Engineer: The target is a GSKIP domain-containing protein from Deinococcus, possibly just one domain of it.

Target sequence: MNVTRHFSDTRTPEGRVRFLLSSDRVQLRAEGKGWQHQSNHQSLEEAANFLAVVPNIPQRLYEQTLGDLEQQLAFAGAA

Starting antibody Fv: VH: QVQLVQSGAEVKKPGASVKVSCKAFGYTFADYNIHWVRQAPGQGLEWVGWINPYRGKTNYAQKFQGRVTMTRDTSISTAYMELSRLRSDDTAVYYCARRSLKTRALAIWGQGTMVTVSS VL: DIQMTQSPSSVSASVGDRVTIACRASESIGDQLNWYQQRPGKAPQLLIYAASFLESGVPSRFSGSGSGTDFTLTINSLQPEDFATYYCQQNYDGTLTFGGGTKLEIK

Predicted complex (target, then binder):
């Protein structure tokens, strides 16, 4: 049974970027006005590294996403 | 100090091939694509393509499809670009470059490799 | 393919002048436009990313603006070291396309 959950979900006026975890993959979903992206990855690290090469993501959304990922990773490690 | 260091200048005849190397220092080589950009004398910058060093996947500009091959050797943190069936208008400086994570732009460049194709 | 058109192809200006360089994309690219400076005999250097963000270490006299299809690079109070060629570059569609360049000559 695959259970999909949000690892992070960033929303700004420019769009939305989600990292979704399941037992066997990480899904990267990004979207905004007039564009969207969806890809699957074997790990969170692979997905996070791939974020930098996804076309269309406006810079402010991208920077907020990096910040949210850092916070979520620090919380998971510290907690 | 993130750095890309390229191989030395090459002189080739039309019809030959050239292979330029780009050695990476100061970061985890597999984490970033290596882009290749060329510049003919007195001309502008032209993107050739990229290689993903982790899996070896490549993406070439359509103009170079069928003549360019990009490879890497992860054990020595080195990327390669080979251009075959050279002609005089392939004479150019060939740069390797890498994105920075913050900017997503080509913030890190090699010093360039001059390739001269002459009869 | 997304075409990038720069204008002018060259410009002459005096130290202290304000210079503006234009870049036009053939279709909307959002904010995915970078500016590079290339001094003679050197590799290009990143100046501006995502249309308007200044790269670390770049003097504040450089600025960028625009979105969609029309972009500008502005140099306020031109300095002698700003003699160079300037390129815009789109990063929107998974390929990288450079503008033709603008040569800035200081008079």
């Amino acid at each position: 049974m695959n259970v999909t959950r949000h690892f992070s979900d960033t929303r700004t006026p420019e769009g939305r970027v989600r990292f979704l975890l399941s037992s066997d993959r990480v899904q990267l979903r990004a979207e905004g006005k007039g564009w969207q992206h969806q890809s699957n990855h074997q790990s969170l690290e692979e997905a996070a590294n791939f974020l930098a090469v996804v076309p269309n993501i406006p810079q402010r959304l991208y920077e907020q996403t990096l910040g949210d990922l850092e916070q979520q990773l620090a919380f998971a490690g510290a907690a | 100090q993130v750095q890309l260091v390229q191989s030395g200048a090459e002189v080739k005849k039309p019809g030959a091939s050239v292979k330029v190397s780009c050695k990476a220092f100061g970061y985890t080589f597999a984490d970033y694509n290596i882009h290749w950009v060329r510049q003919a004398p007195g001309q502008g910058l032209e993107w050739v393509g990229w290689i993903n060093p982790y899996r070896g996947k490549t993406n070439y500009a359509q103009k170079f499809q069928g003549r360019v091959t990009m490879t890497r050797d992860t054990s020595i943190s080195t990327a390669y670009m080979e251009l075959s069936r050279l002609r005089s208008d392939d004479t150019a400086v060939y740069y390797c470059a890498r994105r920075s994570l913050k900017t997503r732009a080509l913030a890190i460049w090699g010093q360039g490799t001059m390739v001269t194709v002459s009869s | 393919d997304i075409q990038m058109t720069q204008s002018p192809s060259s410009v002459s200006a005096s130290v202290g002048d304000r210079v503006t360089i234009a870049c036009r994309a053939s279709e909307s690219i959002g904010d995915q436009l970078n500016w590079y400076q290339q001094r003679p005999g050197k590799a290009p250097q990143l100046l501006i990313y995502a249309a308007s963000f200044l790269e670390s270490g770049v003097p504040s006299r450089f600025s960028g603006s625009g979105s969609g299809t029309d972009f500008t690079l502005t140099i306020n109070s031109l300095q002698p070291e700003d003699f160079a060629t300037y390129y815009c570059q789109q990063n929107y569609d998974g390929t990288l396309t450079f503008g033709g360049g603008t040569k800035l000559e200081i008079k």

Where is the site?

Analyst: It spans two helical stretches, E45 to V53 and Q59 to L66, the loop between them, and nearby Q42 and S43. Numbering is sequential along each chain, and residues without a heavy-chain or light-chain label are the target's. All structures and binding effects are computed, not measured, and may be mistaken.

Engineer: Heavy-chain R104 lies against A52 and Y62 and hydrogen-bonds to Q59 and the I57 backbone. Light-chain Y92 hydrogen-bonds to N56. Would heavy-chain R104N with light-chain Y92H make a poorer binder?

Analyst: Yes, a far poorer one is predicted, with no reliable pose. Asparagine is probably too short to replace arginine, though either mutation could be responsible.

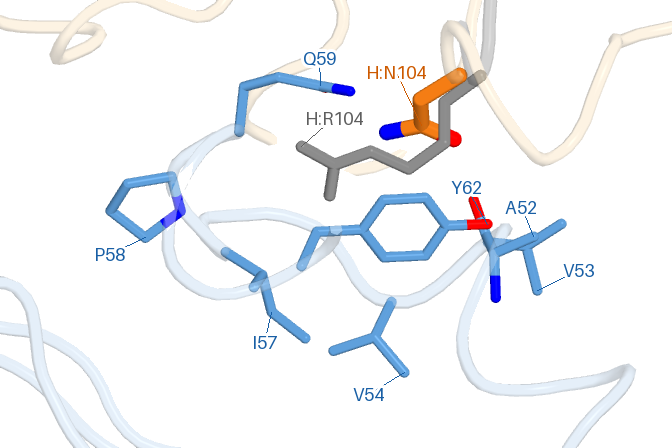
Heavy-chain R104N overlaid on the earlier pose near A52, I57, Q59 and Y62, with the old side chain gray, the new orange and target residues blue. Each close-up shows one of several predicted models, with close polar atoms joined by dashes; the text follows the consensus of the predictions, so the two can differ.

Engineer: Heavy-chain D31 grazes N49, heavy-chain N52 has no stable contact, and light-chain F53 rests on Q59. Does heavy-chain D31S/N52L with light-chain F53K strengthen the hold?

Analyst: Yes, predicted binding strengthens, making this the running best. In a shifted pose, serine meets E45 and E46, leucine covers E46 and F50, and lysine forms a salt bridge with E63. Heavy-chain T28 and Y32 gain hydrogen bonds to E45, while several Q59 contacts go. Better charge matching and nonpolar packing may both contribute.

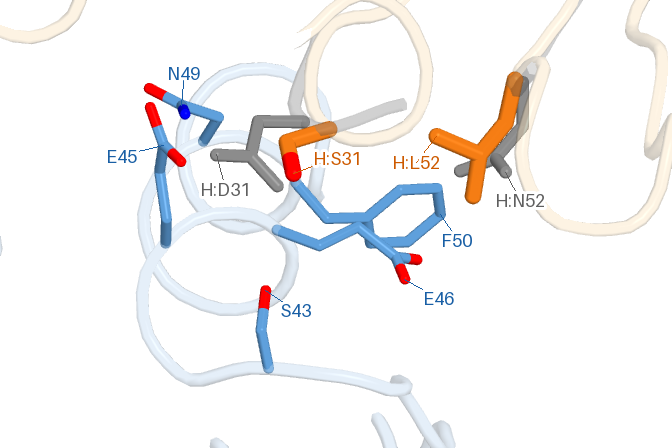
Heavy-chain D31S/N52L near E45, E46 and F50, with the old binder overlaid on the new pose.

Engineer: Heavy-chain S31 now touches E45 and E46, and light-chain D93 skims P55. Should heavy-chain S31D with light-chain D93N leave binding intact, or change it?

Analyst: Change it for the worse, by prediction. Asparagine still skims P55, but aspartate sits near negatively charged E45, which loses its bonds to heavy-chain T28 and Y32. Repulsion is plausible in this setting.

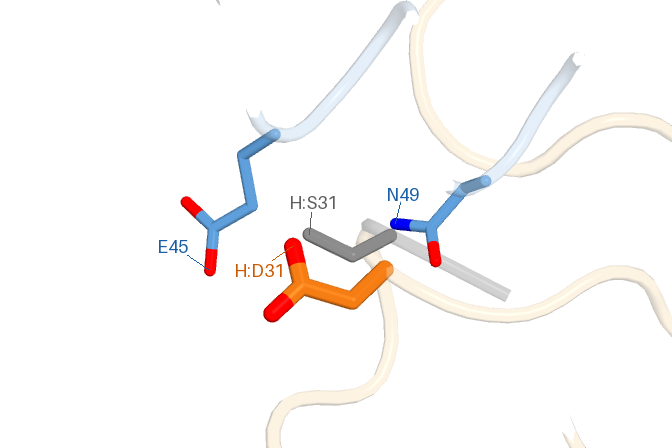
Heavy-chain S31D near E45 and N49, with the old binder overlaid on the new pose.

Engineer: Heavy-chain A30 brushes Q42 and E46. Heavy-chain L101 nestles against A48, N49 and L66, its backbone bonding to Y62. Is the binder improved by heavy-chain A30T/L101T with light-chain D93S, beside P55?

Analyst: It appears not; predicted binding worsens sharply, and no dependable pose emerges. Losing leucine's packing may hurt here, but the three effects cannot be separated.

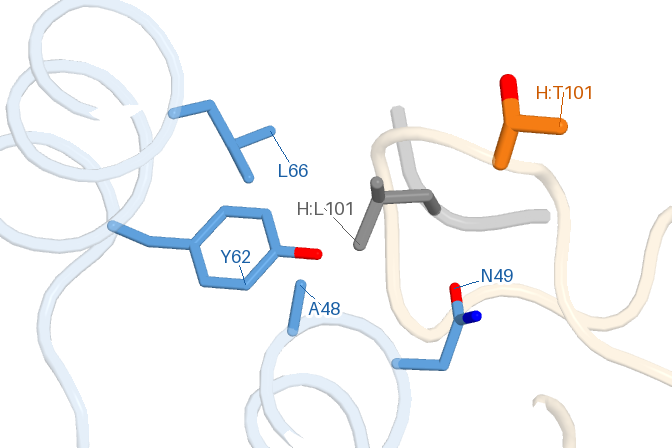
Heavy-chain L101T overlaid on the earlier pose near A48, N49, Y62 and L66.

Engineer: Heavy-chain Y32 hydrogen-bonds to E45 and N49. Up, down or flat for heavy-chain Y32L/L101K, which also replaces that leucine?

Analyst: Far down, in the prediction, with no trustworthy placement. Removing tyrosine's hydroxyl while putting a charge near A48 and L66 could explain it.

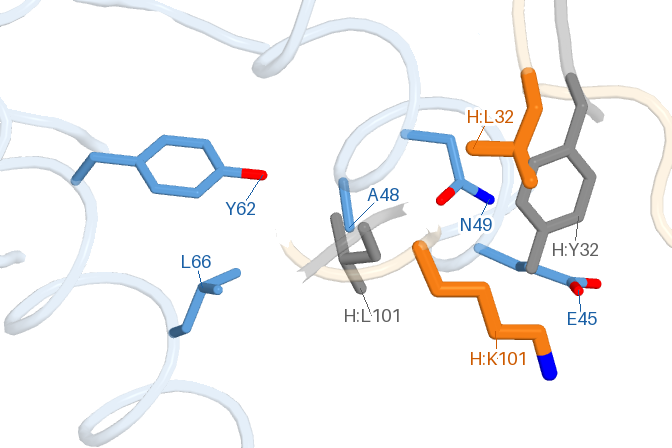
Heavy-chain Y32L/L101K overlaid on the earlier pose near E45, A48, N49 and L66.

Engineer: Heavy-chain N33 hardly reaches F50 and V53, while light-chain Y92 holds N56 through side chain and backbone. After heavy-chain N33L with light-chain Y92W, is binding more or less avid?

Analyst: More avid, as modelled, and both mutations carry forward. Leucine settles against V53, and tryptophan keeps the backbone bond to N56 while reaching I57. Both probably bury more nonpolar surface.

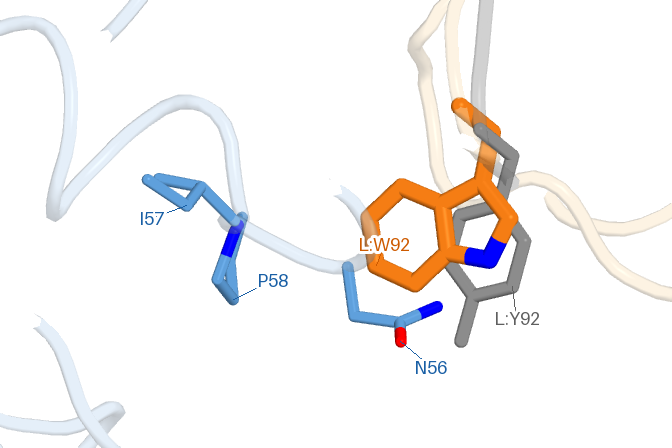
Light-chain Y92W beside N56, I57 and P58.

Engineer: In this running best, heavy-chain K57 leans on F50 and heavy-chain L101 has no lasting contact. Suppose heavy-chain K57E/L101V were present. A poorer binder?

Analyst: No, a better one is predicted, and it becomes the running best. Glutamate only grazes F50 and valine finds no stable partner, so the contacts don't explain the gain.

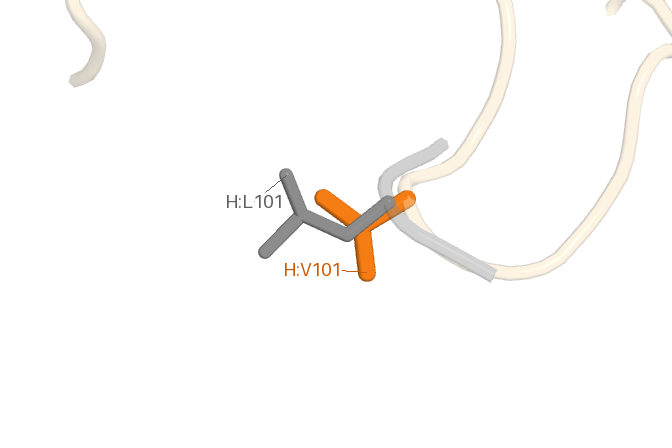
Heavy-chain L101V, with no target residue close enough to draw.

Engineer: Light-chain Q32 hydrogen-bonds to Q59, and light-chain W92 covers N56, I57 and P58. Does light-chain Q32M/W92L strengthen binding?

Analyst: No, computed binding gets much weaker. Methionine touches I57 but gives up the Q59 bond, and leucine retains only N56. These losses seem to outweigh a new backbone bond from heavy-chain V101 to Y62.

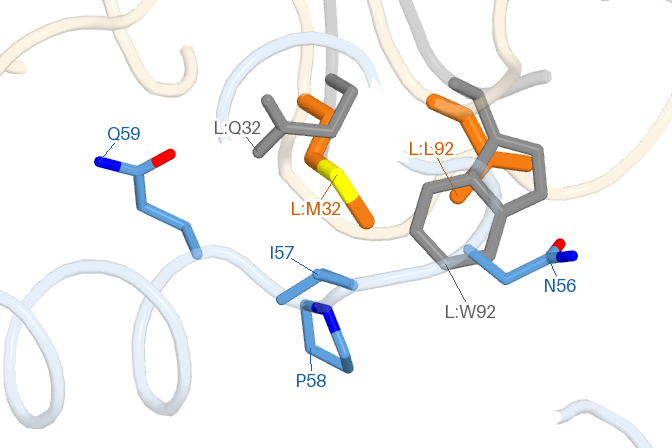
Light-chain Q32M/W92L beside N56, I57, P58 and Q59.

Engineer: Heavy-chain R104 and light-chain Q32 both bond to Q59. Should I expect heavy-chain R104D with light-chain Q32Y to leave binding intact?

Analyst: Expect a large change for the worse, with no credible pose. Aspartate cannot donate arginine's hydrogen bonds, and tyrosine may fit poorly beside Q59.

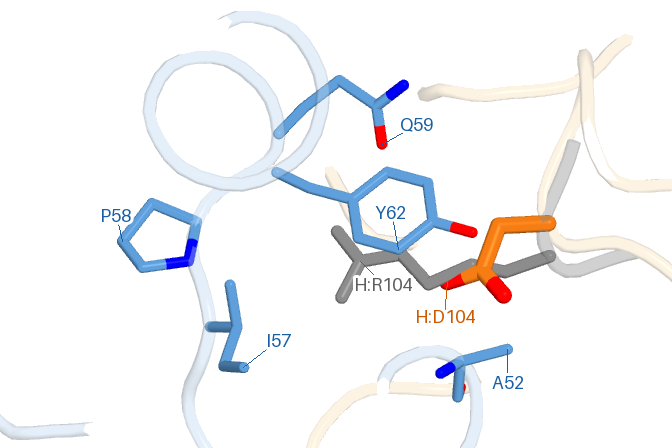
Heavy-chain R104D overlaid on the earlier pose near A52, I57, Q59 and Y62.

Engineer: Heavy-chain S31 now hydrogen-bonds to E45, and light-chain G94 skims V53 and P55. Is heavy-chain S31D with light-chain G94D an improvement?

Analyst: Apparently not; predicted binding is far worse. Heavy-chain D31 bonds to Q42 but faces E45's like charge. Light-chain W92 loses I57 and P58, and heavy-chain W50 loses V53, so disturbed packing may matter alongside repulsion.

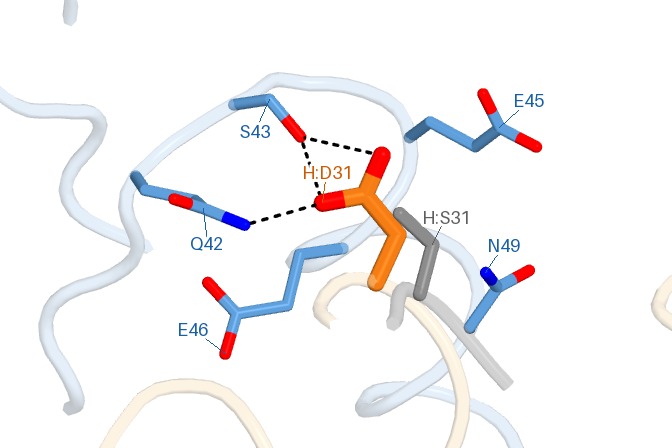
Heavy-chain S31D beside Q42, E45, E46 and N49.

Engineer: Heavy-chain R104 still bridges A52, I57, Q59 and Y62, while framework light-chain Y49 has no regular partner. Up, down or flat for heavy-chain R104W with light-chain Y49N?

Analyst: Steeply down, by prediction, and the pose is uncertain. Bulk alone seems no substitute for arginine's flexible reach and hydrogen bonding.

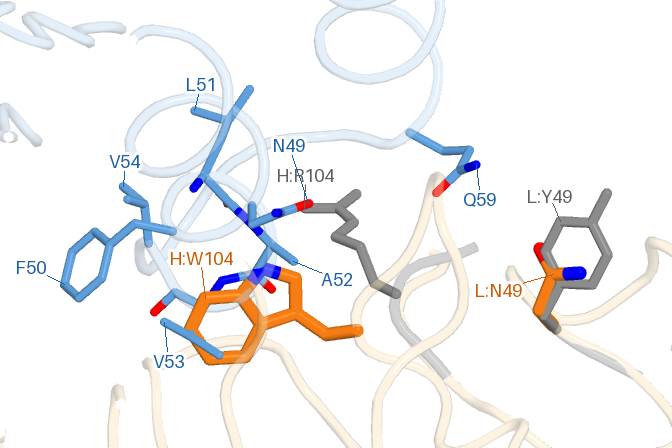
Heavy-chain R104W and light-chain Y49N overlaid on the earlier pose near A52, V53 and Q59.

Engineer: Heavy-chain A30 brushes Q42, heavy-chain R99 bonds to N49 and touches A52, heavy-chain V101 lacks a partner, and light-chain G94 skims P55. After heavy-chain A30T/R99I/V101T with light-chain G94E, is binding more or less avid?

Analyst: More avid, the prediction suggests, giving a new running best. Heavy-chain T30 hydrogen-bonds to Q42, isoleucine keeps A52, and glutamate rests on P55. Heavy-chain T101 takes over the N49 bond, and its backbone bonds to Y62. The added bonds may help, though both threonines also appear in an earlier, much poorer mutant, so context probably matters.

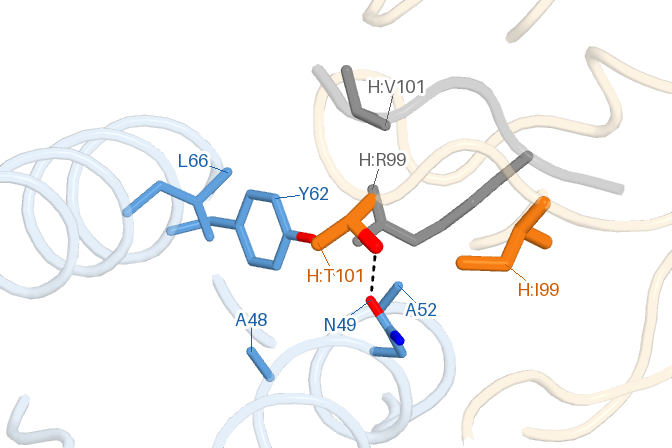
Heavy-chain R99I/V101T beside N49, A52 and Y62.

Engineer: Heavy-chain I99 and R104 share A52, light-chain Q32 holds Q59, and light-chain W92 covers the target's loop. Would heavy-chain I99V/R104G with light-chain Q32R/W92R make a poorer binder?

Analyst: Yes, far poorer, as computed. Valine keeps A52, but glycine scarcely reaches it, and light-chain R92 loses I57 and P58. Light-chain R32 bonds to Q59 and the A52 and I57 backbones, yet this substitute arginine apparently cannot offset the losses.

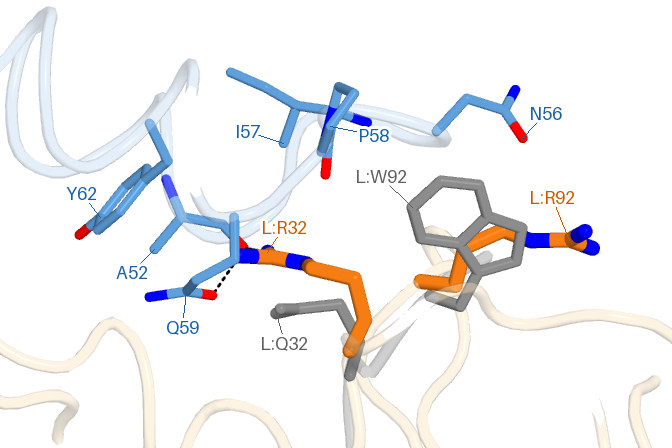
Light-chain Q32R/W92R beside A52, N56, I57 and Q59.

Engineer: Heavy-chain S31 bonds to E45, heavy-chain K102 grazes Y62 and L66, light-chain E55 has no stable contact, and light-chain D93 skims P55. Does heavy-chain S31D/K102S with light-chain E55A/D93S strengthen the hold?

Analyst: No, predicted binding stays roughly level, so the running best stands. Aspartate loses the E45 bond but keeps a backbone bond to N49, and the other mutated positions remain peripheral. Heavy-chain T101 gains L66, perhaps compensating.

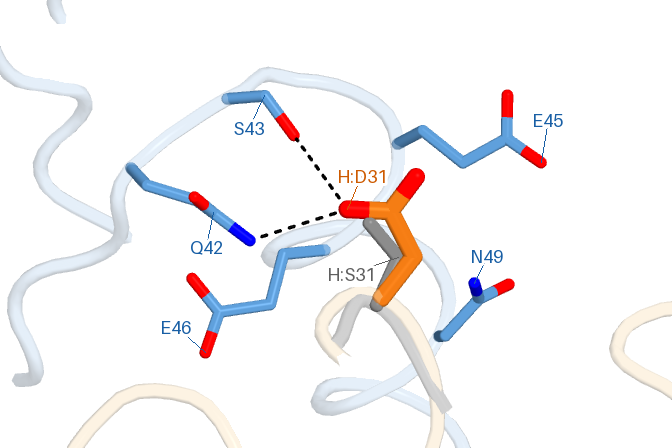
Heavy-chain S31D beside E45, E46 and N49.

Engineer: Heavy-chain R55 no longer has its starting salt bridge to E46, and light-chain D31 rests on Q59. Would heavy-chain S31D/R55S/K102S with light-chain D31E leave binding intact, or change it?

Analyst: Leave it about intact, by prediction, and the mutant is not kept. Glutamate still rests on Q59, and neither serine gains a contact. Heavy-chain D31 bonds to Q42 and S43, and heavy-chain Y32 to E45, possibly balancing the repulsion.

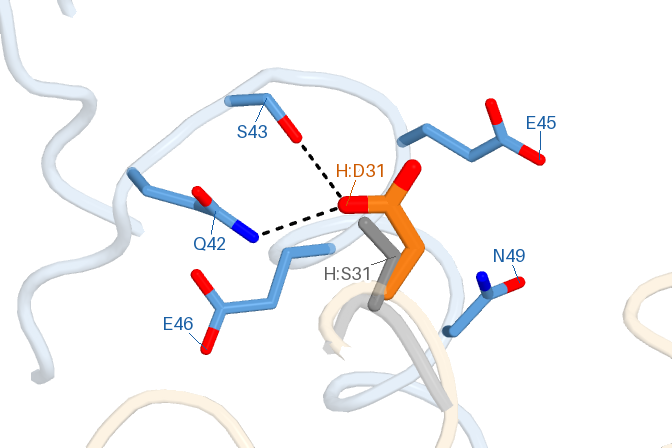
Heavy-chain S31D beside Q42, S43 and E45.

Engineer: Heavy-chain Y32 lies on N49, and heavy-chain L52 on E46 and F50. Is the binder improved by heavy-chain Y32T/L52V?

Analyst: It appears not; modelled binding worsens. Threonine hardly reaches N49, and valine keeps only F50. Heavy-chain Y54 gains a bond to H41, but heavy-chain T30 and S31 lose theirs to Q42 and E45. The larger side chains may brace their neighbours.

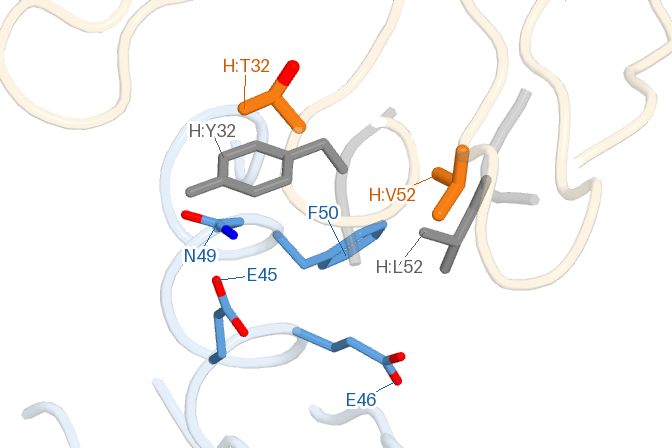
Heavy-chain Y32T/L52V beside E46, N49 and F50.

Engineer: Heavy-chain I99 touches A52, and heavy-chain R104 retains its bonds to I57 and Q59. Up, down or flat for heavy-chain I99L/R104L?

Analyst: Far down is the prediction, without a convincing pose. Leucine cannot supply arginine's side-chain hydrogen bonds, a likely cause, though not an isolated one.

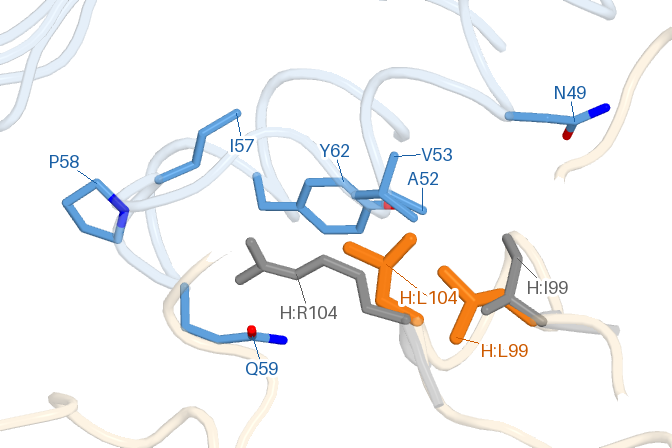
Heavy-chain I99L/R104L overlaid on the earlier pose near A52, I57, Q59 and Y62.

Engineer: Which design is best overall?

Analyst: The one carrying heavy-chain A30T/D31S/N33L/N52L/K57E/R99I/L101T and light-chain F53K/Y92W/G94E. It is predicted to bind far better than the start, with a confidently modelled interface.

Final sequence: VH: QVQLVQSGAEVKKPGASVKVSCKAFGYTFTSYLIHWVRQAPGQGLEWVGWILPYRGETNYAQKFQGRVTMTRDTSISTAYMELSRLRSDDTAVYYCARISTKTRALAIWGQGTMVTVSS VL: DIQMTQSPSSVSASVGDRVTIACRASESIGDQLNWYQQRPGKAPQLLIYAASKLESGVPSRFSGSGSGTDFTLTINSLQPEDFATYYCQQNWDETLTFGGGTKLEIK

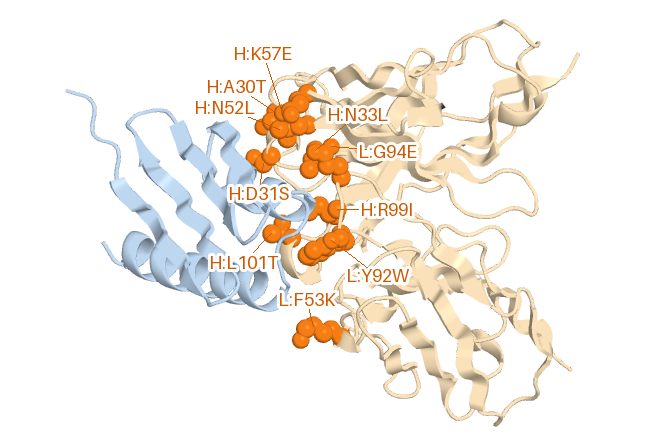
The final complex, with the target pale blue, the binder pale orange and side chains that differ from the start as orange spheres.

Engineer: So what does this target want from a binder?

Analyst: The predictions favor arginine at heavy-chain 104, packing between A52 and Y62 while bonding to I57 and Q59. Every mutant replacing it fares far worse, although each carries other mutations. They also favor nonpolar heavy-chain L33, W50, L52 and I99 over F50, A52 and V53, and a broad aromatic, light-chain W92, across N56 to P58.

Around that core, they favor small hydrogen-bonding residues at heavy-chain 30, 31 and 101 for Q42, E45 and N49, plus light-chain Q32 for Q59 and a positive light-chain K53 opposite E63. They argue against shrinking heavy-chain Y32 and L52 together or giving up the light-chain 92 ring. Aspartate at heavy-chain 31, beside E45, is sometimes tolerated but never accompanies a predicted gain.